# Mutations in a minibinder designed against an NlpC/P60 family protein

The target was an NlpC/P60 family protein from Trebonia kvetii.

Target sequence: MRRNWLANAALATAAISVPLGTMAGTAHAATTSGQQKTAALTASKIHKLTHKKPYVGRHRRQTFDQVAAHLAKTLVGDPYSYGGTSPGGFDCSGLTQYVYRHTGHGKRIPRTAEDQFLDFKRVSHRHAKPGDLVFFHETSDPNSYVYHVGVYEGGHNMVAATTYGEGVQFQSYTWAGDTVTFGSITQ

Starting binder sequence: MSEALKKLMLEFLAERFGDIPADDDYLRSIAKHELFMFLVNEQGYEAEEAVDATTEALEYLKEEEAQ

Folding the sequences together gives this model.
């Protein structure tokens, strides 16, 4: 059992526990419920939120890797599920598969962490970029079987679906004592 | 977050998902990442900004329901 990535899981989840019910206010908003709001937005639905009037304030092109790295962060908090490949339940390689499928025009990658490792071009840690994959190996041989995979987030960070009860986590720690490799499909 | 971006996000969520219950973590997760992909892939927002904006939009809806 590789302990290092599990040890950092709690750090990623600690930041968000602010109770939202701080307004004991008497704002009588029952009549402005989701029903009334939905009705108003349904009228605009006929107008269609398609792409007729695109927002023009941001033009900067992002690489596939940049978008993948940030998409993975939006899934932090999702539950872990063995064999899971979609929101509501991921395993480690199901998460990476989903992120890559839904970034830009999408990229199909293998189902298992081991097959992803075999399919990706190995890059050194120094040349790995956020959005690449980080693979955890069973032994000190960097060609040994891969038991875990995450979306690399730069430095010593990743997003990974780790285990039941922990789910998808942003993890920040040194990987000392683990044998890791990095893989890129975009370079 | 600008009022234009807030309006854009709330219109997207209502059109695509209708009501999003505050206690439906699964639907909220789907809505959040689909909104993110819309902002980045279709509207051209930077991914880092889109992470923050989508979190705020879903939080806004949750706070509004609690009132």
């Amino acid at each position: 059992m590789r302990r290092n990535w599990l040890a950092n899981a709690a750090l990623a989840t600690a930041a968000i526990s602010v109770p939202l019910g701080t307004m004991a206010g008497t704002a009588h908003a029952a009549t402005t419920s989701g029903q009334q709001k939905t009705a108003a937005l349904t009228a605009s639905k006929i107008h269609k939120l398609t792409h007729k009037k695109p927002y023009v304030g941001r033009h900067r092109r992002q690489t596939f890797d940049q978008v993948a790295a940030h998409l993975a962060k939006t899934l932090v908090g999702d539950p872990y599920s063995y064999g899971g490949t979609s929101p509501g339940g991921f395993d480690c390689s199901g998460l990476t598969q989903y992120v890559y499928r839904h970034t830009g025009h999408g990229k199909r990658i293998p189902r298992t962490a081991e097959d992803q490792f075999l399919d990706f071009k190995r890059v050194s840690h120094r040349h790995a970029k956020p959005g690449d994959l980080v693979f955890f190996h069973e032994t000190s041989d960097p060609n040994s079987y891969v038991y875990h995979v995450g979306v690399y987030e730069g430095g010593h960070n990743m997003v990974a679906a780790t285990t039941y009860g922990e789910g998808v986590q942003f993890q920040s720690y040194t990987w000392a004592g683990d044998t890791v490799t990095f893989g890129s499909i975009t370079q | 977050m600008s009022e234009a971006l807030k309006k854009l996000m709330l219109e997207f969520l209502a059109e695509r998902f209708g009501d999003i219950p505050a206690d439906d973590d699964y639907l909220r997760s789907i809505a959040k990442h689909e909104l993110f992909m819309f902002l980045v892939n279709e509207q051209g927002y930077e991914a880092e900004e889109a992470v923050d904006a989508t979190t705020e939009a879903l939080e806004y809806l949750k706070e509004e329901e609690a009132q």

All structures and binding effects described here were computed, and only experiments could confirm them.

## The binder's second helix

The first variant combined V to K at position 40 with N to D at position 41, and it came out behind the starting design in the prediction. Both mutations added charge to the second helix. Neither design had a reliable placement on the target, so no contact could explain the difference, and the starting design remained the current lead.

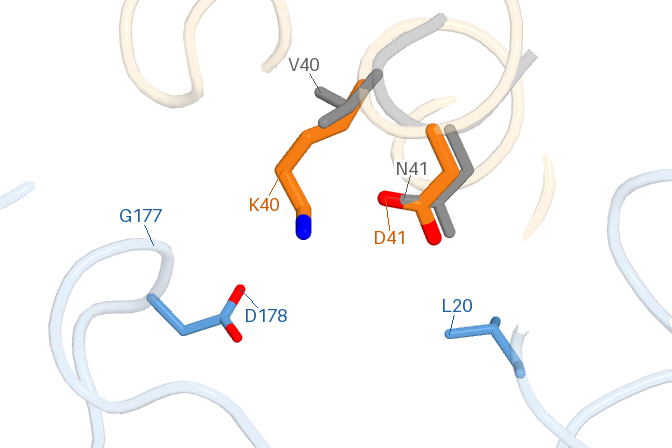
V to K at position 40 and N to D at position 41 near target L20, G177 and D178, with the old binder laid onto the new pose; in all close-ups, old side chains are gray, new ones orange and target residues blue. These views use one predicted model apiece and draw its polar contacts as dashes; the text counts only contacts that most of the models share.

Mutating F to L at position 38 also put the binder behind in the prediction. The side chain stayed hydrophobic but lost its ring. The binding mode was still uncertain, leaving the cause unknown.

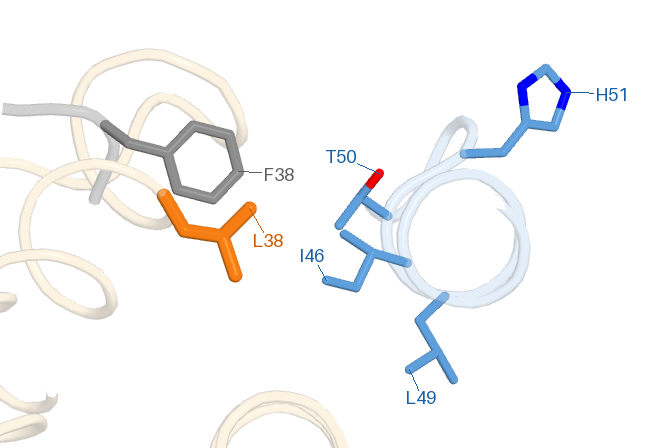
F to L at position 38, with target I46, L49, T50 and H51.

With K to L at position 32, the variant came out behind the current lead in the prediction. A nonpolar side chain replaced a flexible, positively charged one, but again there was no dependable interface to interpret.

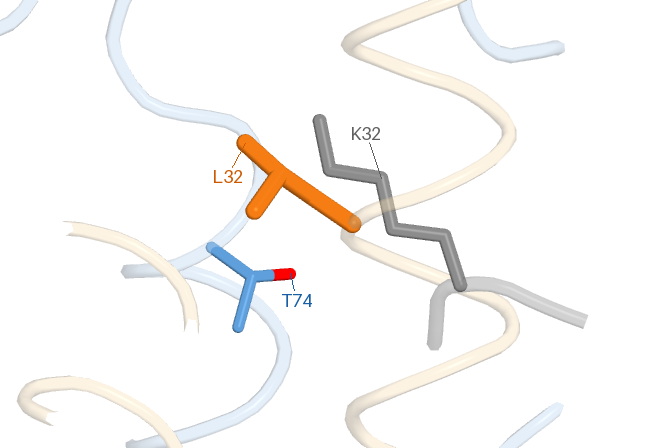
K to L at position 32, with target T74.

E to L at position 42 came out about level in the prediction. Exchanging an acid for a hydrophobic residue did not settle the binder's placement, and the starting design was kept.

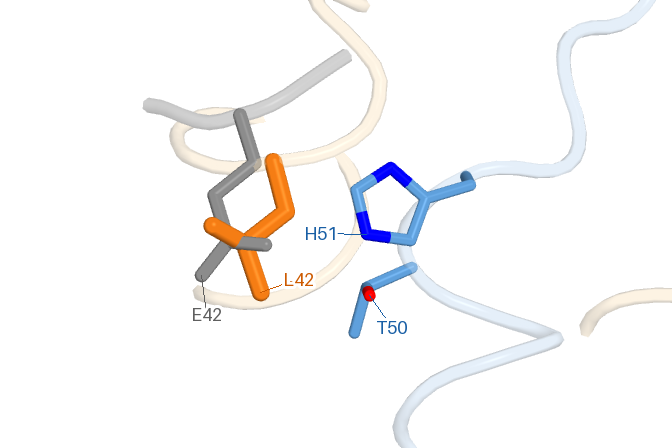
E to L at position 42, with target T50 and H51.

## The second and third helices and their connecting loop

V to F at position 51 came out far ahead in the prediction. The binder now adopted a well-defined pose, with F51 in its third helix resting against H70, K73 and T74 on a target helix. The larger ring probably reached a surface that valine could not cover: an aromatic group can lie against a histidine ring, the hydrocarbon stem of lysine and the methyl group of threonine. This variant became the current lead.

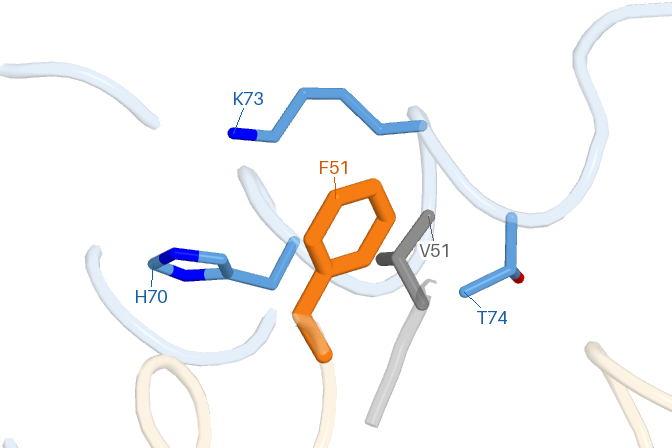
V to F at position 51, with target H70, K73 and T74.

A variant pairing R to Q at position 16 with F to L at position 36 fell far behind in the prediction. In the current lead, binder R16 in the first helix had only grazed target T31, whereas binder F36 lay against target H70, L71 and T74. The variant had no reliable pose. Loss of the ring seemed the likelier cause, although the two mutations were not separated.

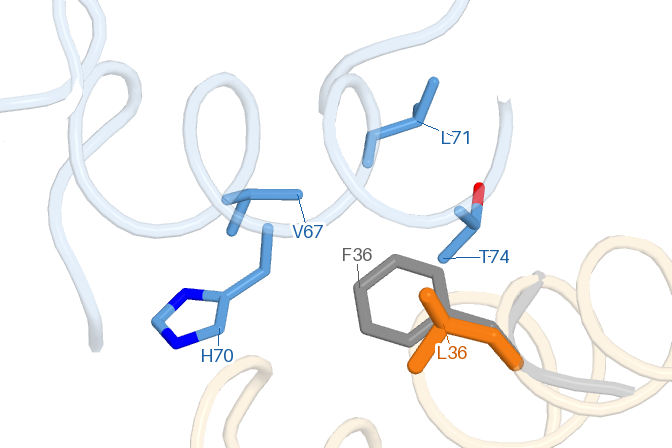
F to L at position 36, with target V67, H70, L71 and T74 and the variant laid onto the earlier design's pose.

A to P at position 47 came out behind in the prediction. Binder A47, in the third helix, had made a backbone hydrogen bond to target Q62 and nestled against target V67 and H70. Proline kept those two contacts and added target Q66, but the hydrogen bond disappeared, plausibly because proline has no backbone NH to donate. The pose also shifted. Binder V40 gained contact with target V67, while binder E15 and E48 left target T42 and H70, respectively, and binder Y26 lost its hydrogen bond to the backbone of target G88.

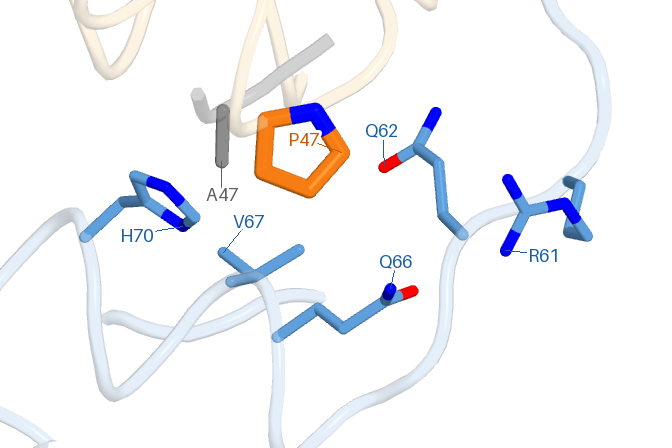
A to P at position 47, with target R61, Q62, Q66, V67 and H70.

Together, Q to N at position 43 and A to L at position 47 left the variant far behind in the prediction. Binder Q43 had only brushed target T50 and P54, while A47 sat close against the target helix. No dependable pose remained. Leucine may have been too large for the space alanine occupied, though this variant alone could not assign the loss to either mutation.

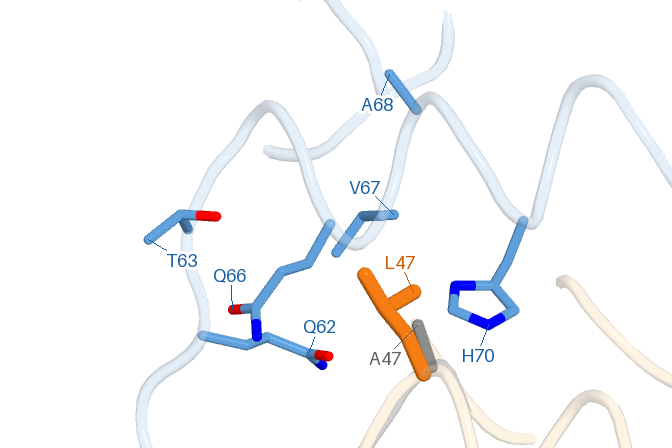
A to L at position 47, with target Q62, Q66, V67 and H70 and the variant laid onto the earlier design's pose.

The variant carrying H to I at position 33 came out far behind in the prediction. Binder H33 had contacted target L71, L75 and Y98 and formed hydrogen bonds with target T74 and Y98. With isoleucine, the placement became uncertain. The mutation removed those polar partners and replaced a flat ring with a branched side chain, so either chemistry or shape could have been responsible.

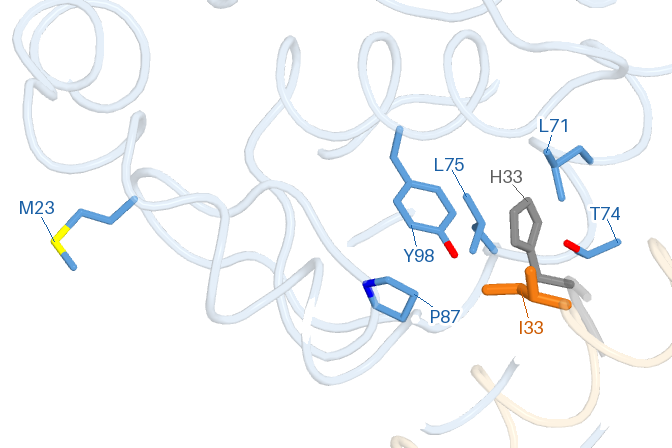
H to I at position 33, with target L71, T74, L75, P87 and Y98.

F to Q at position 36 likewise ended far behind in the prediction. The packing of binder F36 against target H70, L71 and T74 was lost along with the defined pose. Because this was a single mutation, it tied the effect to position 36. Taken with the earlier leucine variant, it suggested that this patch favored a broad aromatic surface over a polar or smaller aliphatic side chain.

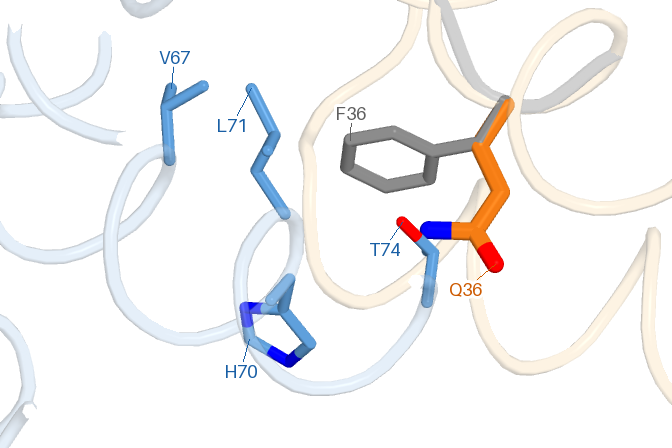
F to Q at position 36, with target V67, H70, L71 and T74 and the variant laid onto the earlier design's pose.

For E to S at position 34, the variant came out roughly even with the current lead in the prediction. Neither residue held a stable contact with the target, consistent with a position outside the interface. The pose moved, bringing binder L8 against target T50 and taking binder E15 away from target T42. The mutation was not kept.

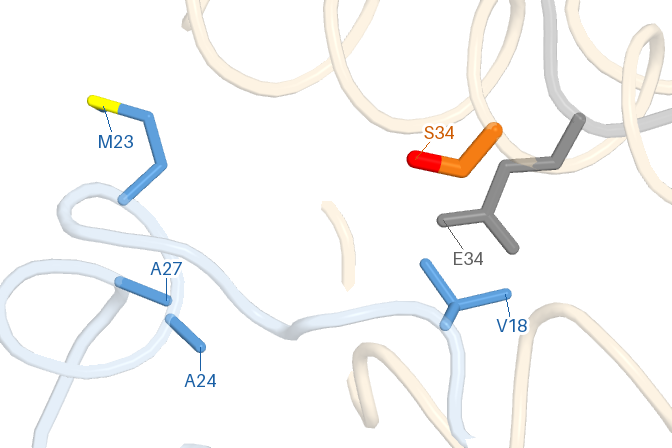
E to S at position 34, with target V18, M23, A24 and A27.

On its own, A to L at position 47 came out far behind in the prediction. The pose in which alanine bonded to target Q62 and fitted against target V67 and H70 was no longer reliably found. Leucine was therefore sufficient for a large loss without the mutation at position 43. Crowding was the likely reason, which would also fit the milder setback with the more compact proline.

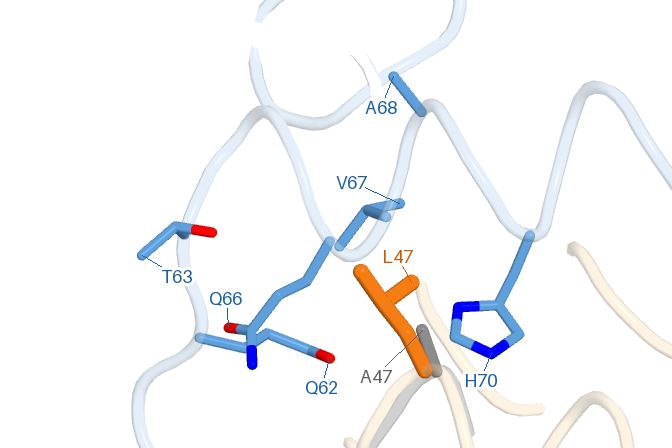
A to L at position 47, with target Q62, T63, Q66, V67, A68 and H70 and the variant laid onto the earlier design's pose.

I to V at position 30, combined with E to D at position 46, came out ahead in the prediction. Both mutations shortened a side chain while preserving its character. Position 30 made no lasting target contact before or after. In the binder's connecting loop, E46 had lain against target R60, whereas D46 only grazed target Q62 in a shifted pose. These contacts did not explain the gain, and neither mutation could be credited alone. Both were carried forward in the current lead.

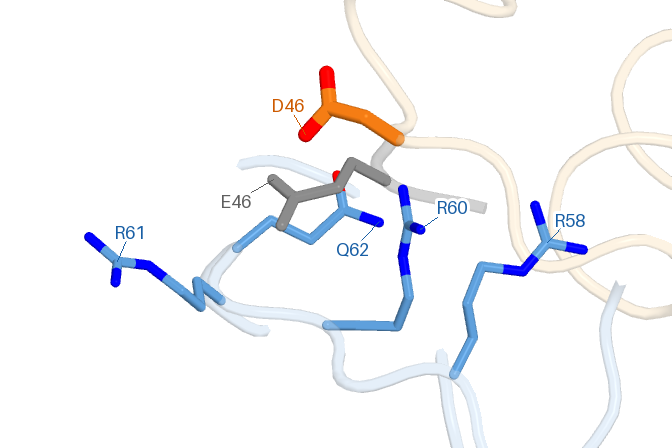
E to D at position 46, with target R58, R60, R61 and Q62.

## The early turns of the second helix

S to A at position 29 with F to N at position 38 came out behind in the prediction. Binder S29 had formed a hydrogen bond with the backbone of target V76. Alanine, lacking the hydroxyl, made only glancing contact with target T74, V76 and D78. Binder F38 had lightly touched target I46 and T50, while N38 had no stable partner, and the pose shifted. The lost hydrogen bond was a plausible cause, but a contribution from position 38 could not be excluded.

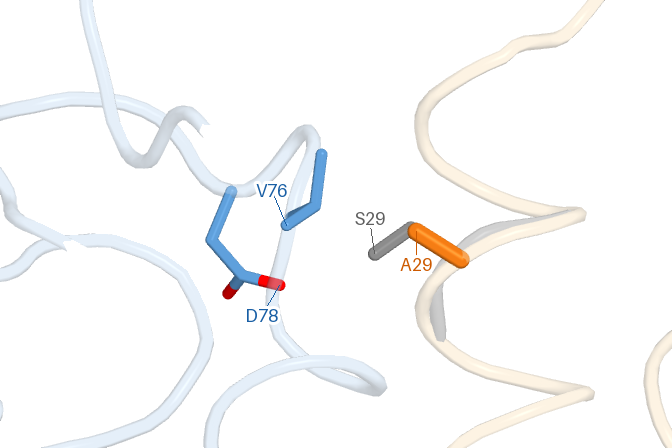
S to A at position 29, with target V76 and D78 and the old binder laid onto the new pose.

K to R at position 32 and H to P at position 33 together came out ahead in the prediction, and both were kept. Binder K32 had lacked a stable contact, whereas R32 lay against target T74 and formed hydrogen bonds with the backbone of target T74 and V76. Arginine's guanidinium group is well suited to the exposed carbonyls near the end of a helix. Binder P33 gave up histidine's hydrogen bonds to target T74 and Y98 and instead rested on target L75 and P87. As the pose adjusted, binder F36 and V40 both reached target V67.

The histidine's hydrogen bonds were thus dispensable in this setting. Proline may have fitted where isoleucine did not, or arginine may have compensated for their loss; the paired mutations left this open.

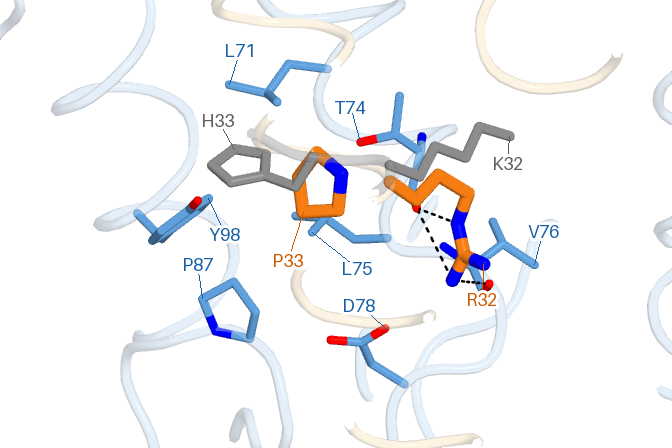
K to R at position 32 and H to P at position 33, with target L71, T74, L75, V76, P87 and Y98 and the old binder laid onto the new pose.

## The assembled interface

That variant was the best design overall, far ahead of the starting binder in the prediction and with a confidently modelled interface. It carried I to V at position 30, K to R at position 32, H to P at position 33, E to D at position 46 and V to F at position 51.

Final binder sequence: MSEALKKLMLEFLAERFGDIPADDDYLRSVARPELFMFLVNEQGYDAEEAFDATTEALEYLKEEEAQ

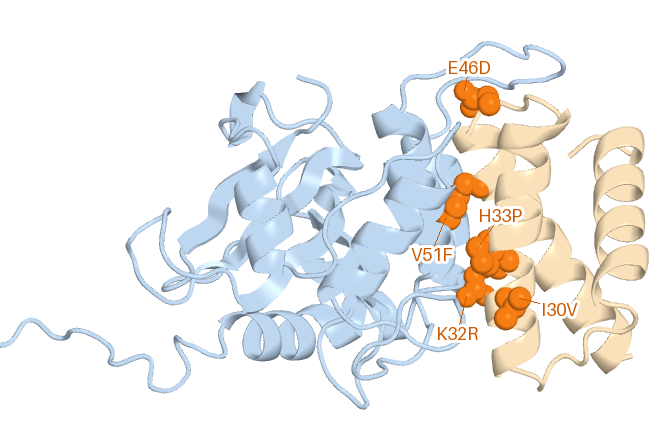
The whole final complex, with the target in pale blue, the binder in pale orange and the side chains that differ from the start as orange spheres.

The predictions favored a binder that covered the target helix bearing V67, H70, L71, K73 and T74 with nonpolar side chains. Phenylalanines at binder positions 36 and 51 had the clearest support, along with a small residue at position 47 whose backbone could bond to target Q62. Binder M37, V40 and E48 extended this packing, while binder P33 and Y26 reached target P87 and G88, respectively.

Around that core, the favored design made hydrogen bonds involving backbone atoms. Arginine at binder position 32, tested only alongside proline at 33, engaged the backbone of target T74 and V76, and binder N41 engaged that of target H102. The backbone of binder G44 and Y45 bonded to target H59 and Q62, respectively. The predictions argued against a bulky residue or proline at position 47, loss of the ring at 36, and isoleucine in place of histidine at 33.